Client: How does a binder grip a site where exposed strand backbone and hydrophobic side chains lie among charged residues, most of them acidic? The target is a bacterial lipoyl-binding domain-containing protein.

Target sequence: MTRIPIRMPELGMRSEAIAFGAWLAEPGTPVEKGQDLFEVEADKATVVFASEYTGTLEEIIVSQGEIHEGDLLAYMLVQLTPEEEGG

Starting minibinder, 92 residues: SWAEVRRQEGTLSRNRHLLQALQTLYRQKLANGGNVEGYSRTIVVESDSGGPTTIRISFHPDWDEATLRRAERNHRRLQRELRRARREAAAQ

Predicted structure:
Amino acid sequence: MTRIPIRMPELGMRSEAIAFGAWLAEPGTPVEKGQDLFEVEADKATVVFASEYTGTLEEIIVSQGEIHEGDLLAYMLVQLTPEEEGG
Amino acid sequence: SWAEVRRQEGTLSRNRHLLQALQTLYRQKLANGGNVEGYSRTIVVESDSGGPTTIRISFHPDWDEATLRRAERNHRRLQRELRRARREAAAQ
């Protein structure tokens, strides 16, 4: 199991307040790659980000309020593939 | 630094995808006489790890041409920042 930081992606959106919207998966539950993971509010838009990994949402750092791109939002526990484990 | 240049290049690329999505949605809004509720578009961009990341953008019903203009100005700002970063890295 590898502990992966989940950060607000750097999309170059305006620096005016981006608000964290909601987690779309519950901590401790399985999340599949491509599954909607969290959403934020930006200039006239709700932006939903899919998980890049299959794993378990572990530790929530941010669940509300103003955020900036690059901010640490949570940690995910990810199972390595046989290719990644070397065994 | 050249690491900062690469970071900003990635950010600019992802922002270009966002701008293109908004431009497409705005053309569709105009084609429908401006009478559409909220628009969304799914895009796939390259993450920092180099793999695809899926993003779904849903624009609120009150978005308009000013929203597009702000996005265009912001994209130009990112381009200027990248040019500056490249000059600074080259001057080391």

Consultant: The binder's second strand pairs with the target's backbone from K44 to A50, while its two helices meet the neighbouring loops. These structures, and whether each edit helps or hurts binding, are computed predictions that no measurement has confirmed.

Client: What does R14→K do in the binder's first helix?

Consultant: It ranks about level with the start. Lysine still rests against target L11 but gives up arginine's hydrogen bond to the E10 backbone, while binder I57 picks up target V47. That bond seems dispensable here.

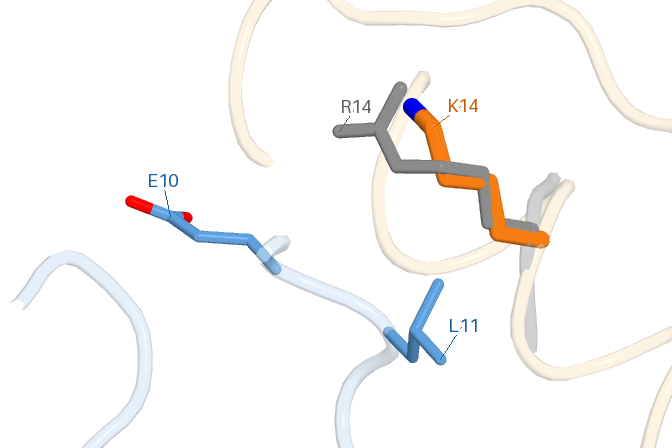
Binder R14→K beside target E10 and L11, with the old side chain gray, the new one orange and target residues blue. Dashes in these pictures mark polar contacts in a single prediction; some don't hold up in repeat predictions, and the text doesn't count them.

Client: And R70→E, in the second helix?

Consultant: The prediction hardly moves. The salt bridge to target D43 becomes a close pairing of like charges, but glutamate bridges to the target's R14 instead, which may compensate.

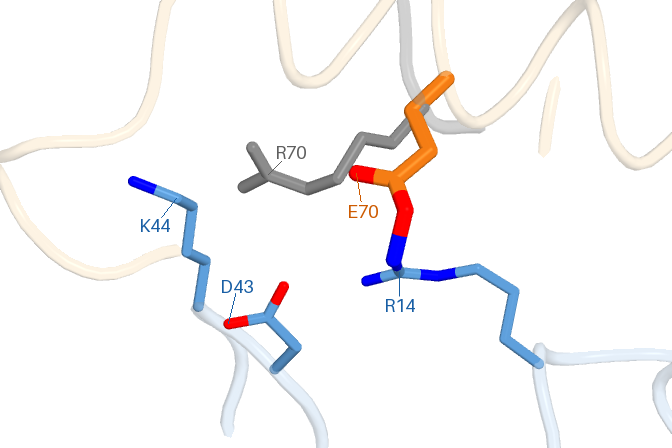
Binder R70→E with target R14, D43 and K44.

Client: What about I55→E, on the second strand?

Consultant: That is a predicted loss. Isoleucine lies against target L11 and F49, and glutamate keeps only F49. A carboxylate probably suits this hydrophobic patch poorly, despite new contacts elsewhere with target E10 and V47.

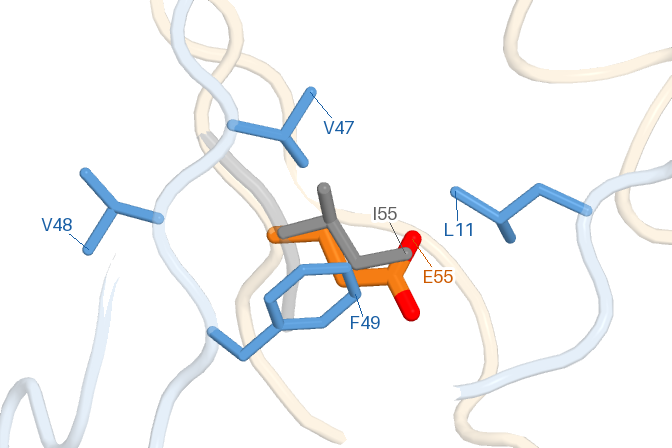
Binder I55→E with target L11, V47, V48 and F49.

Client: How does T11→W fare in the first helix?

Consultant: It ranks far lower. Threonine only grazes the target's E10 to G12 loop. Tryptophan presses against E10 and hydrogen-bonds to it, but binder R7 loses its salt bridge to that residue, and binder S47 and N74 let go of target E52 and R14. The bulky ring may unsettle the wider interface.

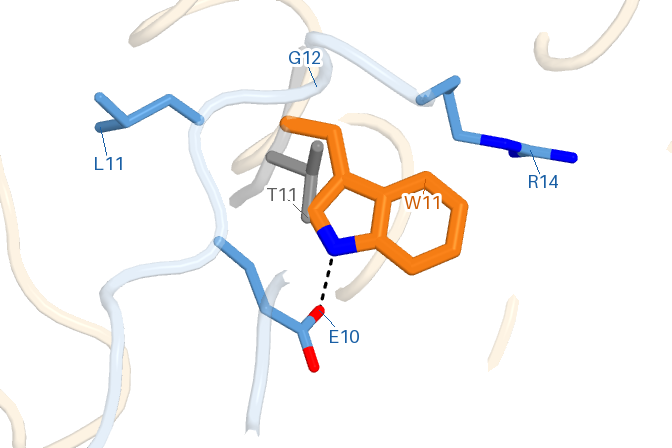
Binder T11→W with target E10, L11, G12 and R14.

Client: What happens with R70→Q?

Consultant: It roughly ties with the start. Neutral glutamine trades the salt bridge to target D43 for contact with the target's R14, suggesting that this position needs no charge.

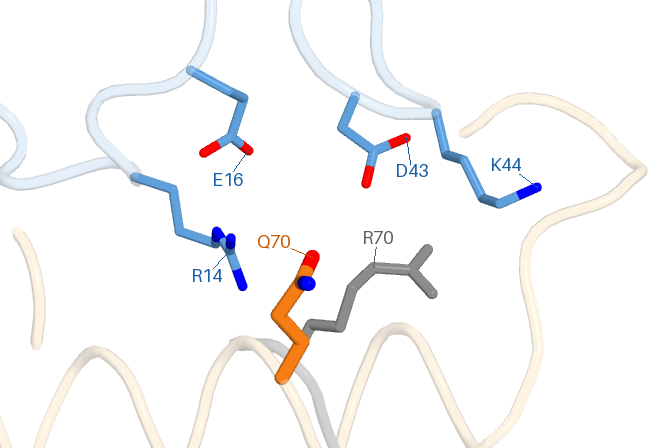
Binder R70→Q with target R14, E16, D43 and K44.

Client: And T53→N, on the second strand?

Consultant: The ranking holds steady. Both small polar side chains touch target E52 and hydrogen-bond to it, so the chemistry changes little.

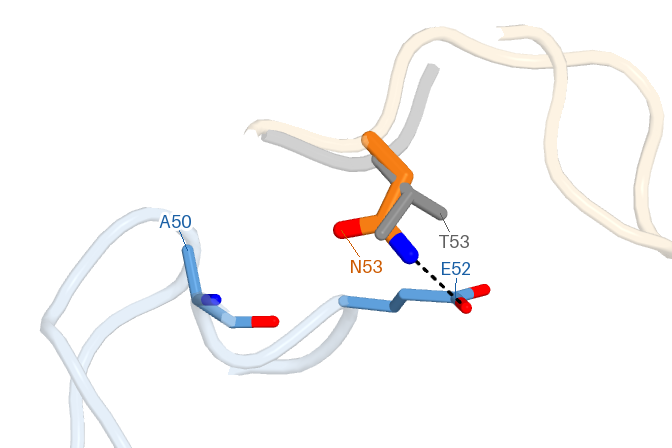
Binder T53→N with target A50 and E52.

Client: What does R70→K do?

Consultant: It comes out about even, so the start remains the running best. Lysine bridges to target E16 in place of D43. Binder T67 gains contact with target D43, while binder T53 no longer leans on target E52 and binder D62 loses its bridge to target K44.

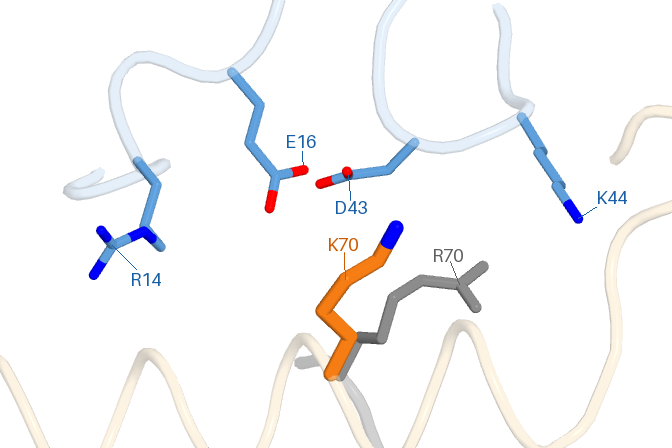
Binder R70→K with target R14, E16, D43 and K44.

Client: How about T67→S, in the second helix?

Consultant: This variant ranks higher and becomes the running best. Threonine sits against target K44, whereas serine, a methyl group smaller, scarcely reaches D43 or K44. Binder D62 also loses its bridge to K44, and binder R70 now lies near that like charge. The contacts don't explain the gain.

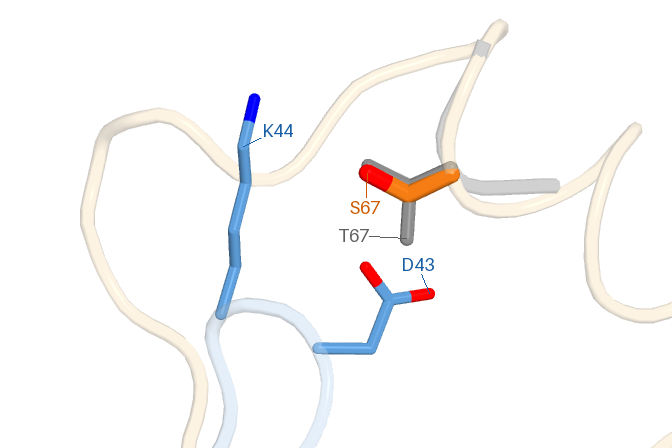
Binder T67→S with target D43 and K44.

Client: With S67 carried forward, what does V45→L do in the first strand?

Consultant: It comes out behind in the prediction. Either residue only brushes target L11, but binder I55 shifts from L11 to target V47, which binder I57 also meets. The longer side chain may disturb how its neighbours fit.

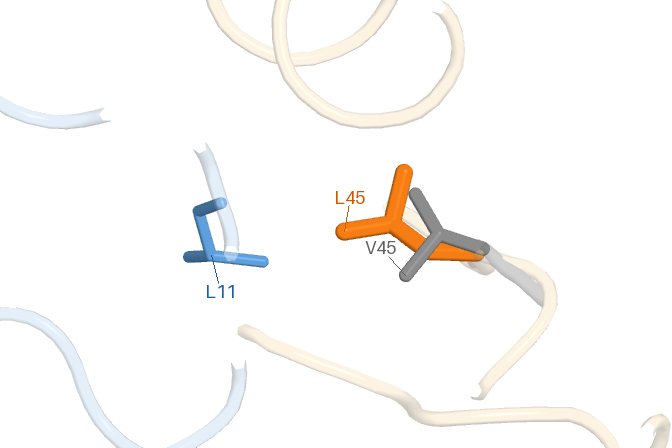
Binder V45→L with target L11.

Client: And R56→Y, on the second strand?

Consultant: The predicted loss is large. Tyrosine preserves both the backbone pairing and the packing with target V48, but cannot replace arginine's salt bridge to target D36. That charge pair probably matters, and a new contact between binder I57 and target V47 does not make up the difference.

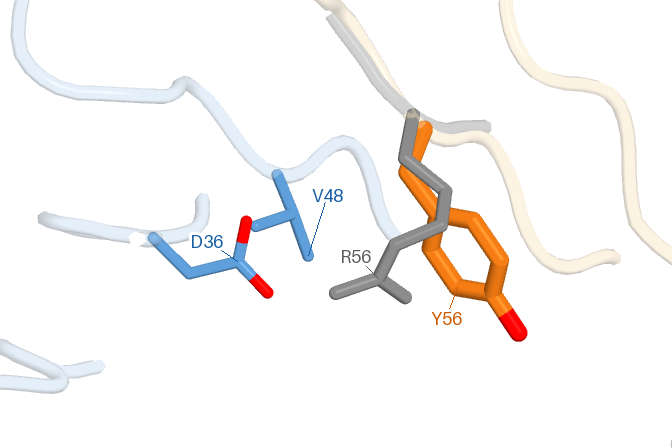
Binder R56→Y with target D36 and V48.

Client: What about S58→K, further along that strand?

Consultant: It ranks alongside the running best. The hydrogen bond to target T46 runs from backbone to backbone, and lysine makes it just as serine does.

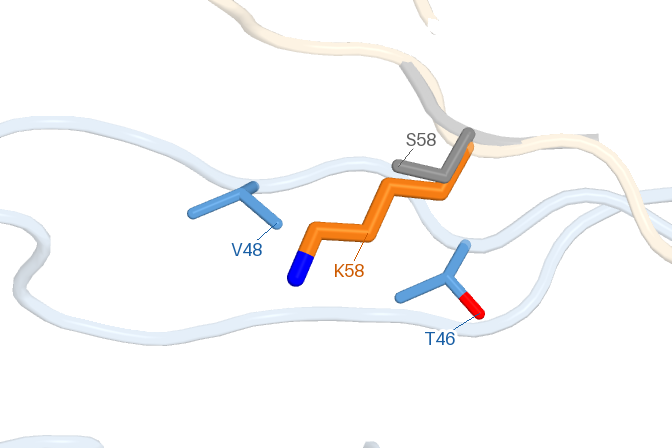
Binder S58→K with target T46 and V48.

Client: How does T53→L fare?

Consultant: It brings a predicted gain and joins S67 in the running best. Leucine gives up the hydrogen bond to target E52 but still touches that residue and now reaches P9 and F49, while binder T54 settles against target A50. Covering hydrophobic surface is the likely benefit, one that asparagine does not offer.

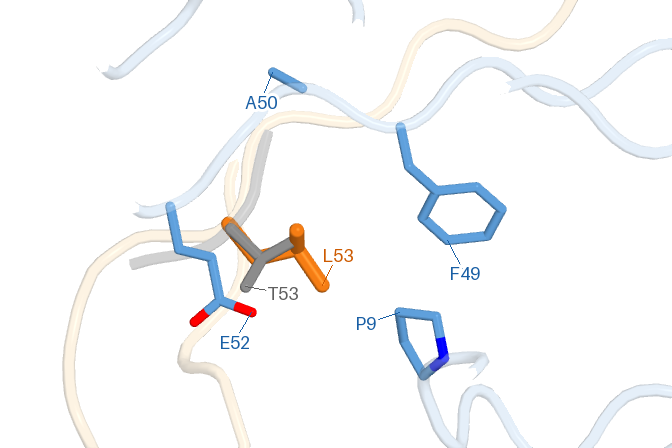
Binder T53→L with target P9, F49, A50 and E52.

Client: What happens with I55→Y?

Consultant: There is little predicted change. Tyrosine keeps target L11 and F49 and adds V47, so the patch appears to accept a ring. Binder N15 and I57 gain contacts and binder T54 loses its packing with target A50, for no net advantage.

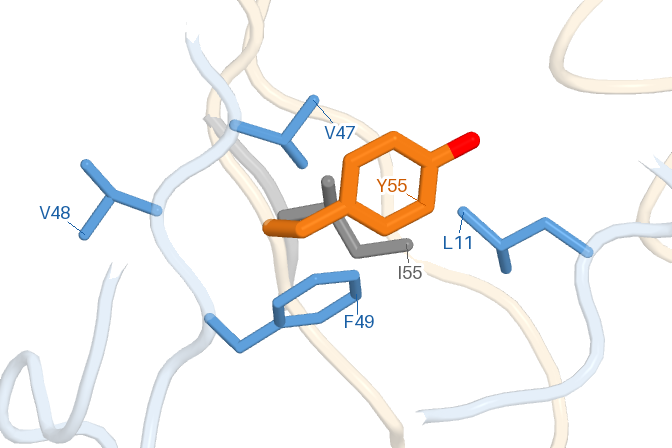
Binder I55→Y with target L11, V47, V48 and F49.

Client: And F59→L, at the end of the second strand?

Consultant: It comes out ahead in the prediction and is carried forward. Phenylalanine rests on target A45, which leucine hardly reaches. However, binder H60 gains a hydrogen bond to target T46, and binder W63 gains one to the target's D43 backbone. The smaller residue may let the adjoining loop sit better.

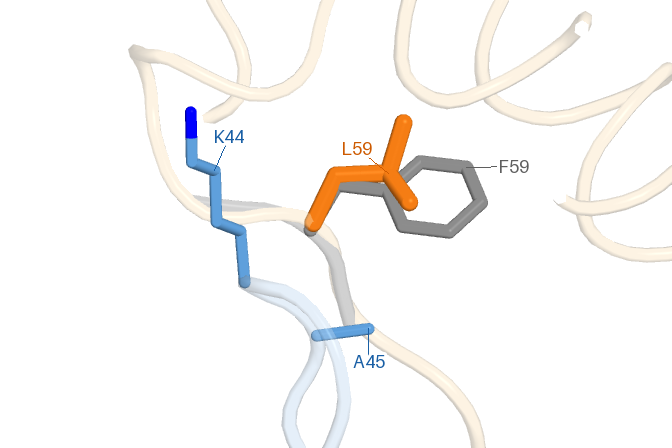
Binder F59→L with target K44 and A45.

Client: What does S67→D do?

Consultant: The ranking is essentially unchanged, and serine stays. Aspartate reaches target K44 and forms a salt bridge, but it also approaches the target's negative D43, and binder W63 loses its new hydrogen bond. These effects plausibly cancel.

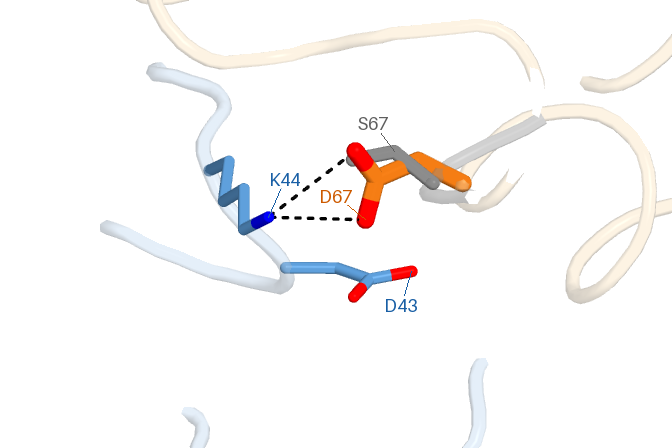
Binder S67→D with target D43 and K44.

Client: How about I55→R?

Consultant: It falls far behind in the prediction. Arginine pairs with target V48 through its backbone and touches A50, but leaves both L11 and F49. Binder N15 also loses its bond to target G12, and binder T54 its packing with target A50. As with glutamate, charge seems unwelcome in this patch.

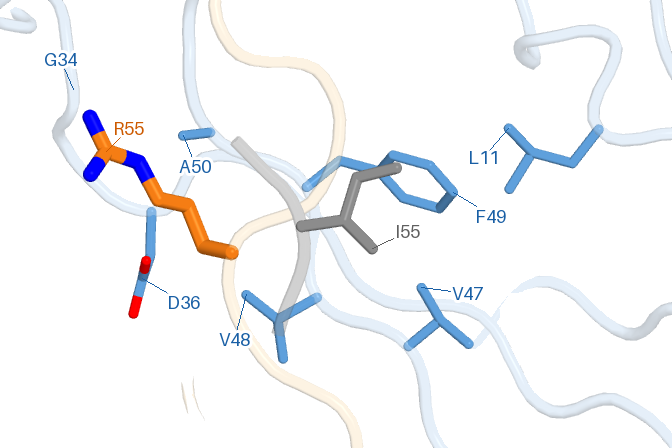
Binder I55→R with target L11, V48, F49, A50 and nearby residues.

Client: And H60→L, in the loop after the second strand?

Consultant: It ranks about the same, so histidine stays. Leucine drops the hydrogen bonds to target E41 and T46 and the contact with A45, and binder N74 parts from target R14. Leucine still pairs with the target's K44 backbone and lies against E41 and K44, which may be enough.

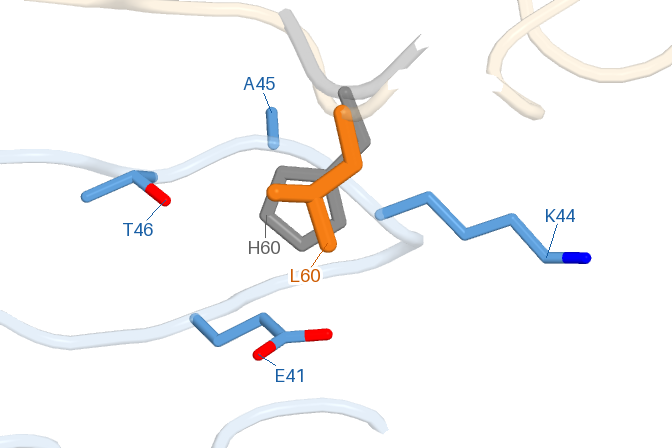
Binder H60→L with target E41, K44, A45 and T46.

Client: Which design ranks highest overall?

Consultant: The one carrying T53→L/F59→L/T67→S, which ranks far higher than the start and has a confidently predicted interface.

Its sequence: SWAEVRRQEGTLSRNRHLLQALQTLYRQKLANGGNVEGYSRTIVVESDSGGPLTIRISLHPDWDEASLRRAERNHRRLQRELRRARREAAAQ

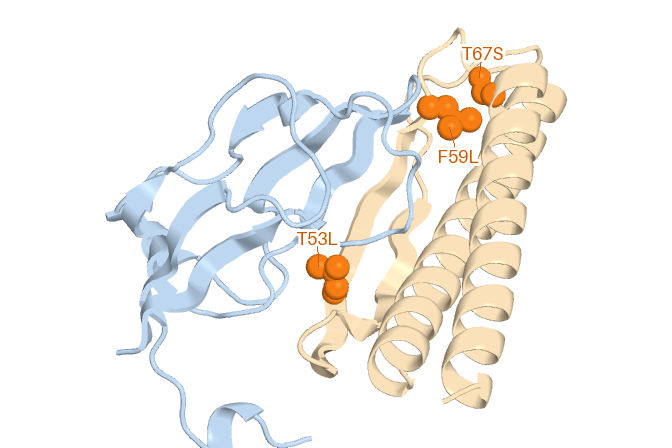
The final complex, with the target pale blue, the binder pale orange and side chains that differ from the start as orange spheres.

Client: So what does this target want from a binder?

Consultant: The predictions favor a strand and adjoining loop whose positions 54, 56, 58 and 60 pair with the backbone of target A50, V48, T46 and K44. Along that binder strand, they favor arginine at 56 to meet target D36, leucine at 53 to cover target P9 and F49, and isoleucine or tyrosine at 55 against target L11 and F49. The smaller leucine at binder 59 and serine at 67 also rank higher, though they make little direct contact.

Binder positions 14, 58, 60 and 70 tolerate the replacements tried, so not every salt bridge or hydrogen bond appears to count equally. In the binder, the predictions argue against either charge at 55, trading away the salt bridge at 56, and added bulk such as tryptophan at 11 or leucine at 45.